# Editing a minibinder against an LRAT domain-containing protein

The site posed a problem of mixed chemistry: aromatic and aliphatic side chains lay among polar groups and lysines, many of them in loops. Covering nonpolar surface generally favors association, whereas burying a polar group carries a cost unless a new partner replaces the lost water. The target was an LRAT domain-containing protein from Euteleosteomorpha, possibly a single domain of it, and the binder was a helical minibinder of 82 residues.

Target sequence: LGLTNLSHPKPFPGDILEFPLNKYFSHFGIYYGERDGVPYVAHLTCRDSETKLLLFGRALKSEVKLDPVELVGRKYKVRNLLDEVHPPRDFYSLVKPAIDDMIGRDVTFDILFHNSEHQATLFRYGLKKSTQICCHWLQIEKVYAQILPTWKKPFEKKKL

Starting binder: MSRAERRRRARRRLREFVEEYIRKYEERGDEENAEYAREIRELIDEYELSAKEYEAIEFIVAYYISEGALSAAVEVLKELLN

Modelled complex:
């Protein structure tokens, strides 16, 4: 019995899409709807930009882009995790205009406090939340503890 | 498992992870990110680190990849290893 169909329900505009890109982290965006039969997602993504402020993920140039879903990732899930505790904003009267206003504008990305998931939840709920940061907090703390002292003192290095 | 074995395994995992992304970027014509990923591979190959440090780098690179910020990962690693 090989049910290989992935007849997912079509997402509704305003749904949060999760793209699991690797074993640790996902990328997130807002399902925007279709243009000429092609599904689009609005998502915060970093620019390859001349102007960078790099202090281990503190601030980067980014923008909200409207891209075809298939360009962002092969697989996705609908992940409206906060619906149970917070009403979503109306897509056509609130979310879509906010997305349309932001397209092409500089947005300051902060890997801990304003990533793609934060932006998606900000659009859908008006709240900046990142479930993946919360879920990884202990590992994030370990990484920062390993790196912050080393940031001012290099890793132990050996000639290879 | 010994300390040396943990180090070798962690280094191998990180290298394979990065090489997988080099291939993915090349396949989709994303030459800019492919070059960033190759740069990370060169940094990994240049130094011998602890298993914990290899694991931390894998985690950082994975996060920056997921957010489309691989250029920032290169800069962070250069700062740490320089």
């Amino acid at each position: 019995l090989g049910l290989t169909n992935l007849s997912h329900p079509k997402p509704f505009p305003g749904d949060i899409l999760e793209f699991p890109l690797n074993k640790y982290f996902s990328h997130f965006g807002i399902y925007y709807g279709e243009r000429d039969g092609v599904p689009y997602v609005a998502h915060l993504t970093c620019r390859d930009s001349e102007t960078k402020l790099l202090l281990f993920g503190r601030a980067l140039k980014s923008e909200v882009k409207l891209d075809p879903v298939e360009l962002v990732g092969r697989k996705y899930k609908v992940r409206n995790l906060l619906d149970e505790v917070h009403p979503p904003r109306d897509f056509y009267s609130l979310v879509k205009p906010a997305i349309d206003d932001m397209i092409g504008r500089d947005v300051t990305f902060d890997i801990l406090f304003h990533n793609s998931e934060h932006q998606a939840t900000l659009f859908r709920y008006g709240l900046k939340k990142s479930t993946q940061i919360c879920c990884h907090w202990l590992q994030i703390e370990k990484v920062y503890a390993q790196i912050l002292p080393t940031w001012k003192k290099p890793f132990e290095k050996k000639k290879l | 498992m010994s300390r040396a074995e943990r180090r070798r395994r962690a280094r191998r995992r990180l290298r394979e992870f990065v090489e997988e992304y080099i291939r993915k970027y090349e396949e989709r014509g994303d030459e800019e990110n492919a070059e960033y990923a190759r740069e990370i591979r060169e940094l990994i190959d240049e130094y011998e680190l602890s298993a914990k440090e290899y694991e931390a780098i894998e985690f950082i690179v994975a996060y920056y990849i997921s957010e489309g910020a691989l250029s920032a990962a290169v800069e962070v690693l250069k700062e740490l290893l320089n």

All structures and effects on binding were computed rather than measured, and may be mistaken. Each step edited the working design, meaning the best binder up to that point, and was compared with it.

## Step 1: Y64I+S66T

In binder helix 3, Y64 rested against target I111, while S66 touched target F25 and hydrogen-bonded through its backbone to H27. With Y64I+S66T, the modelled interface deteriorated, and the pair was dropped. The binder could not be placed reliably. Both new residues are β-branched and may have strained the helix, but their effects were not separated.

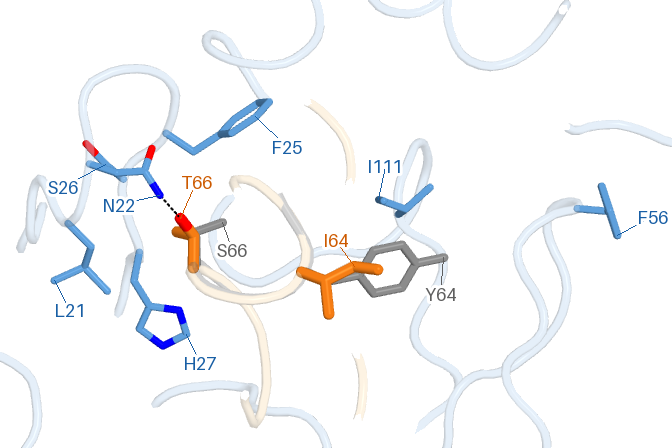
Y64I+S66T near target F25, H27 and I111, with old side chains in gray, new ones in orange and target residues in blue. Throughout, dashed lines are the polar contacts of just the one model drawn; the description keeps to bonds found in a majority of the models.

## Step 2: Y63F

Y63F removed the hydroxyl from a helix 3 tyrosine that contacted target F25, I111 and I133 and hydrogen-bonded to N115 and the I111 backbone. The edit was predicted to boost binding and entered the working design. F63 kept the nonpolar contacts without the hydrogen bonds, suggesting that those bonds had not repaid the cost of burying the hydroxyl.

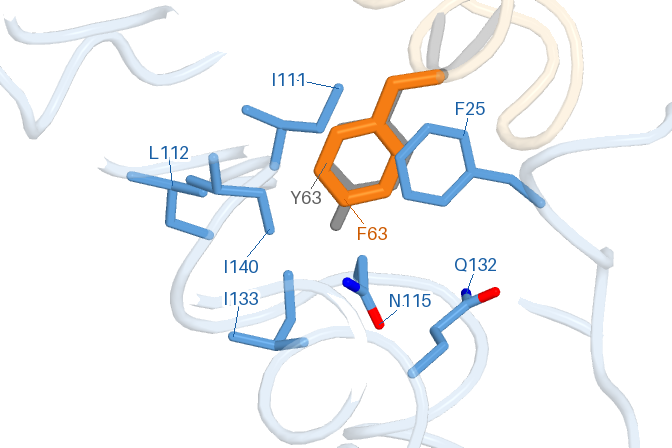
Y63F among target F25, I111, N115 and I133.

## Step 3: K24E+E32D

Binder K24, in helix 1, only grazed target L21, and E32, in helix 2, had no persistent partner in the working design. K24E+E32D left predicted binding about the same and was not kept. Neither new residue engaged the target steadily, consistent with peripheral positions, although binder R28 gained a hydrogen bond to the target L71 backbone.

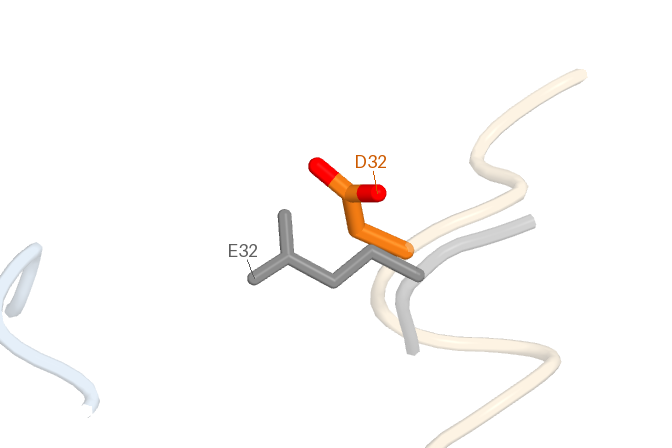
E32D, with no target residue near enough to be drawn.

## Step 4: E32D

E32D alone shortened the same unengaged helix 2 side chain and preserved its charge. The modelled interface was essentially as good as before, and the working design retained E32. D32 lay near the like charge of target D48, and binder L80 gained contact with target W151, with no evident net effect.

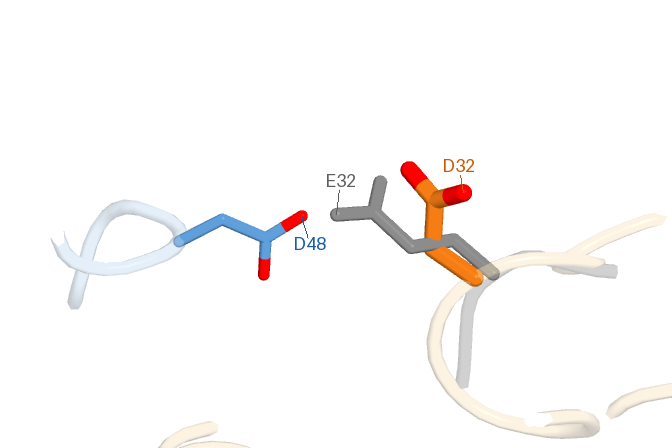
E32D beside target D48.

## Step 5: R13L+F59S

Binder R13, in helix 1, hydrogen-bonded to target Y24 near the like-charged K23. In helix 3, F59 nestled among target Y24, F25, H136, Q139, I140 and V143. The R13L+F59S variant was expected to be a far weaker binder and was discarded. No dependable bound arrangement emerged. Serine probably left the ring's pocket unfilled, though losing R13 may also have mattered.

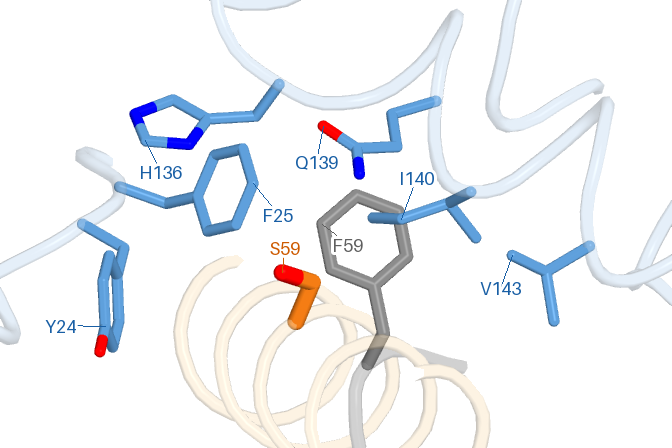
F59S among target Y24, F25, H136, Q139, I140 and V143.

## Step 6: E32D+A62S

E32D+A62S combined the helix 2 edit with a new hydroxyl in helix 3, where A62 touched target Y24 and made a backbone hydrogen bond to N22. The modelled interface improved greatly, and both edits were carried forward.

S62 kept alanine's contacts, and D32 had no steady partner. Binder F63 gained contact with target I140, and binder Y64 and A72 with target F56. Meanwhile, A72 left target L60, and binder E58 lost its salt bridge to target K23 and hydrogen bond to Y24. Because E32D alone had been neutral, A62S probably drove the gain, perhaps by subtly reseating the helix; its own contacts did not explain the result.

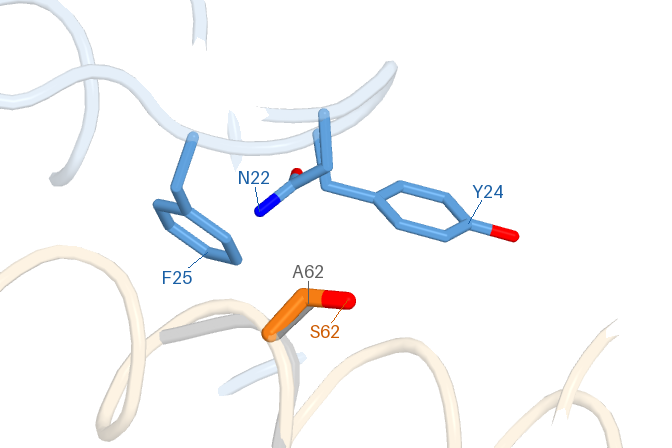
A62S beside target N22, Y24 and F25.

## Step 7: Y47D+F63V

Binder loop residue Y47 lay against target K157 and K159, while F63 in helix 3 contacted target F25, I111, L112, I133 and I140. Y47D+F63V was predicted to diminish binding sharply and was rejected. The binder's position became uncertain. Valine was plausibly too short for that hydrophobic cluster, but removal of the loop's aromatic ring could have contributed.

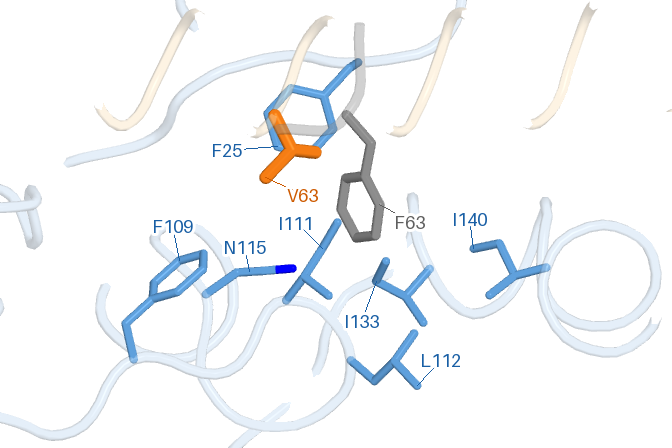
F63V among target F25, I111, L112, I133 and I140.

## Step 8: E53D+E67F

E53D+E67F altered two helix 3 glutamates. E53 touched target F155 and E156, hydrogen-bonding to the latter's backbone. E67 lay against target F109, I111 and N115 and hydrogen-bonded to the side chain and backbone of S116. The modelled interface deteriorated severely, so neither edit was kept.

D53 preserved the backbone bond. F67 contacted target F25, F109, I111 and N115 but could not bond to S116, and binder S62 and F63 lost their respective links to target N22 and I133. Losing the S116 bonds was a plausible cause, which this pair did not isolate.

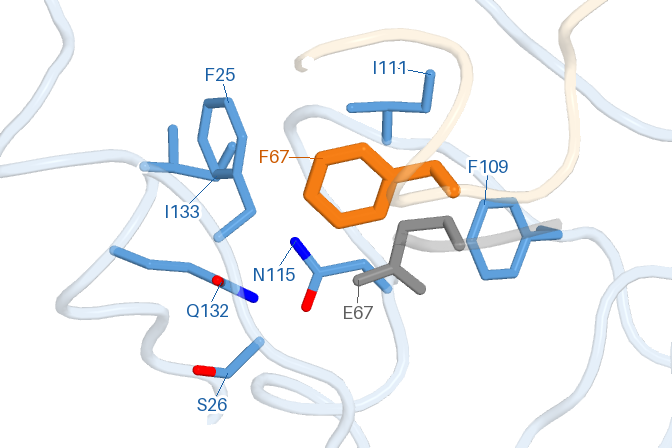
E67F near target F25, F109, I111 and N115.

## Step 9: L49Y+L70G

Binder loop residue L49 touched target K157, whereas L70, in helix 4, made no lasting target contact. L49Y+L70G gave a much weaker predicted binder and was set aside. Without a reliable complex, contacts offered no explanation. Glycine may have destabilized helix 4, or tyrosine may have crowded the loop.

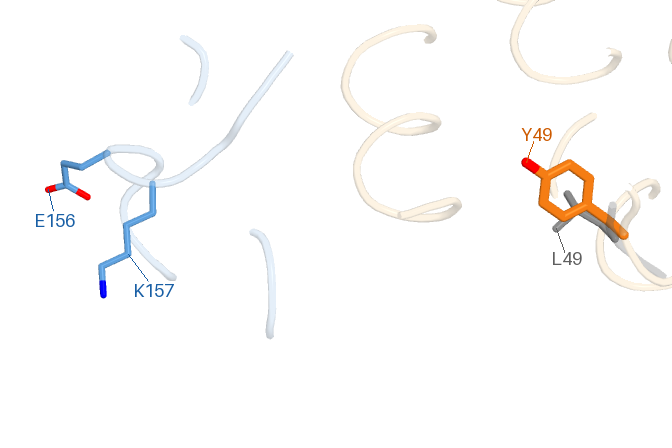
L49Y beside target E156 and K157.

## Step 10: E67F

E67F alone replaced the helix 3 carboxylate bonded to target S116 with an aromatic ring. Predicted binding fell steeply, and the working design stood. This time the binder had no well-defined placement. The edit was thus sufficient for a large loss, suggesting that nonpolar bulk could not substitute for the polar interactions.

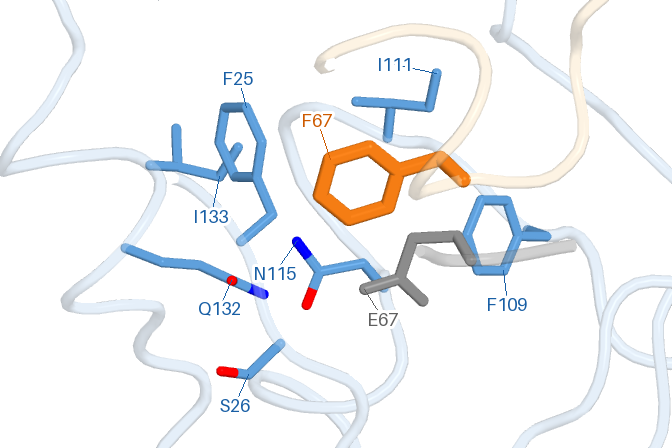
E67F with target F109, I111 and N115.

## Step 11: Y64W+L80S

Y64, in binder helix 3, contacted target F56 and I111 and hydrogen-bonded to Y144 and the F56 backbone. L80, in helix 4, covered target V143, Q146, I147 and F155. Y64W+L80S was predicted to diminish binding greatly and was not adopted.

W64 touched target F56, G57, L60 and I111 without tyrosine's hydrogen bonds, while S80 reached only target W151. Binder E53 also lost its hold on target E156. Either the missing bonds or the loss of leucine's nonpolar contacts could have been responsible.

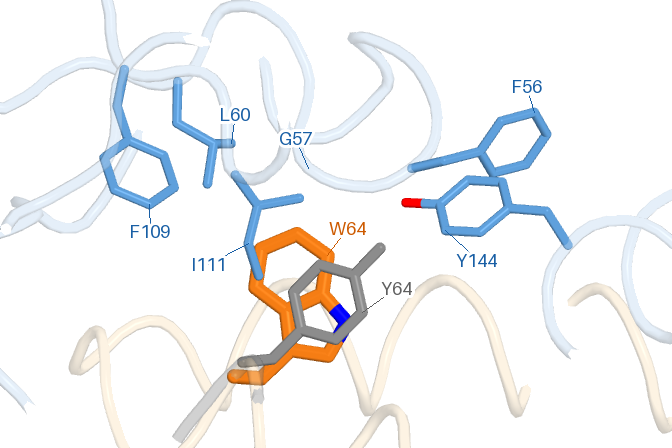
Y64W among target F56, G57, L60, I111 and Y144.

## Step 12: E67Q

E67Q put a neutral amide of similar size in place of the helix 3 carboxylate that engaged target S116. The variant was expected to be a far weaker binder and was dropped. Its bound position was unresolved. Since glutamine retains glutamate's reach, the site appeared to need the charge or the paired acceptor oxygens.

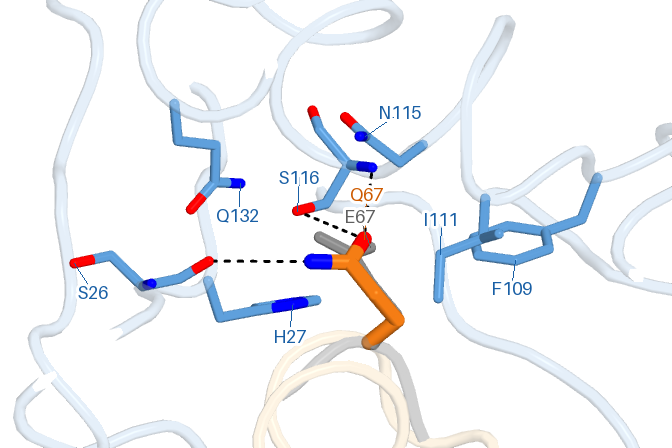
E67Q near target H27, N115 and S116.

## Step 13: E46W+E67N

In binder helix 2, E46 formed a salt bridge with target K159 and a backbone-to-backbone hydrogen bond with L160; in helix 3, E67 bonded to target S116. Under E46W+E67N, the modelled interface deteriorated sharply, and both glutamates stayed. No trustworthy contacts could be assigned. Each edit removed an engaged carboxylate, so either might have done the damage.

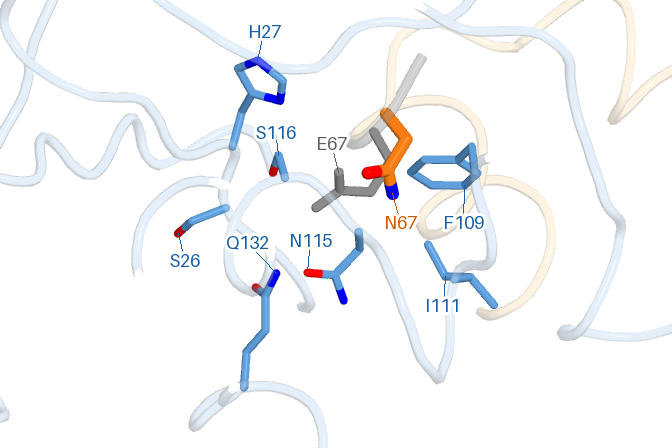
E67N near target F109, N115 and S116.

## Step 14: E67S

E67S placed a short, hydroxyl-bearing side chain where glutamate had extended from helix 3 to target S116. A large loss of binding was predicted, and the edit was rejected. The binder again lacked a convincing placement. Serine can hydrogen-bond, but probably lacked the necessary reach and charge.

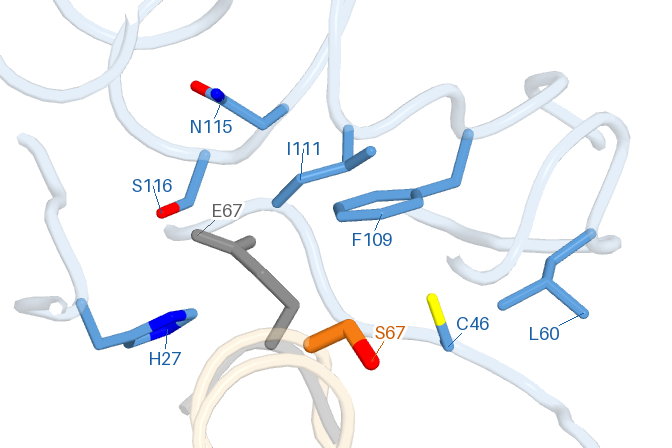
E67S with target H27, F109, N115 and S116.

## Step 15: E46D+E53F

E46D+E53F shortened the helix 2 glutamate paired with target K159 and replaced the helix 3 glutamate that touched target F155 and bonded to the E156 backbone. The result was expected to be a much weaker binder and was not retained.

The binder shifted on the target. D46 made only a backbone bond to target K158, F53 met target Q146, I147 and F155, and binder Y47 and E48 lost contacts with target residues 158–160. The new nonpolar contacts apparently failed to offset the disruption along this tail, though neither edit was tested alone.

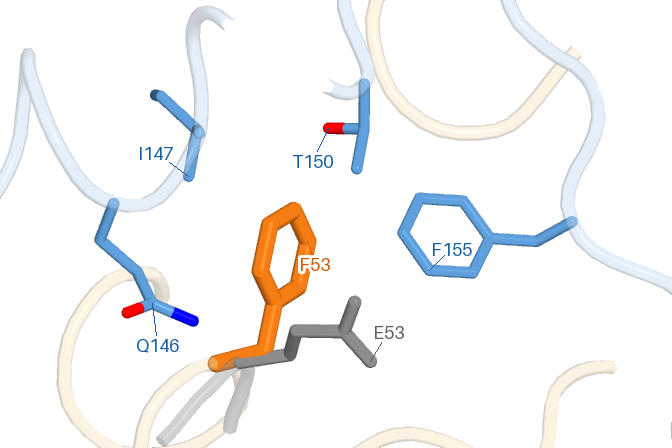
E53F near target Q146, I147, T150 and F155, with the old binder overlaid on the new pose.

## Step 16: F59N+F63Y

In binder helix 3, F59 contacted target Y24, F25, H136, Q139 and I140, and F63 occupied the adjoining cluster around target I111 and I133. F59N+F63Y was predicted to diminish binding severely, leaving the working design unchanged. No reliable complex was obtained. Tyrosine had already been less favorable at position 63, and a small polar residue at 59 probably compounded the cost.

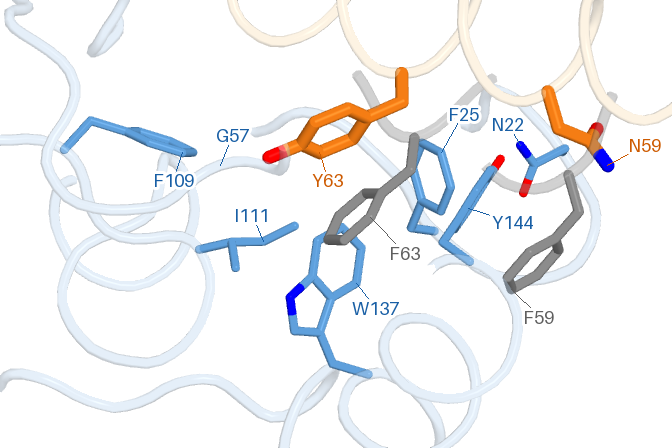
F59N+F63Y with target F25, F109, I111, W137 and Y144.

## The final design: E32D+A62S+Y63F

The best design overall carried E32D+A62S+Y63F. It was expected to be a far stronger binder than the starting design, and its interface was modelled with confidence.

Final binder: MSRAERRRRARRRLREFVEEYIRKYEERGDEDNAEYAREIRELIDEYELSAKEYEAIEFIVSFYISEGALSAAVEVLKELLN

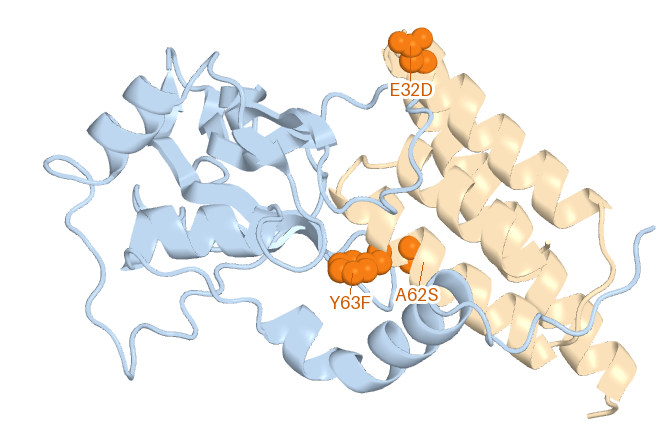
The final complex, with the target in pale blue, the binder in pale orange and the side chains changed by E32D+A62S+Y63F as orange spheres.

## What the predictions favored

The predictions favored an interface centered on binder helix 3. Position 63 preferred phenylalanine to tyrosine against target F25, I111 and I133, and serine appeared preferable to alanine at 62. Position 67 called for glutamate facing target S116: phenylalanine, glutamine and serine each caused a large predicted loss alone. Positions 24 and 32 tolerated the edits tried.

Evidence elsewhere came from paired edits and was less specific. It supported keeping an aromatic ring at binder position 59, tyrosine at 64, leucine at 80, and glutamates at 46 and 53 along the target's lysine-rich tail. Overall, the predictions argued against shrinking the engaged hydrophobic side chains, making them polar, or trading well-placed carboxylates for aromatic bulk.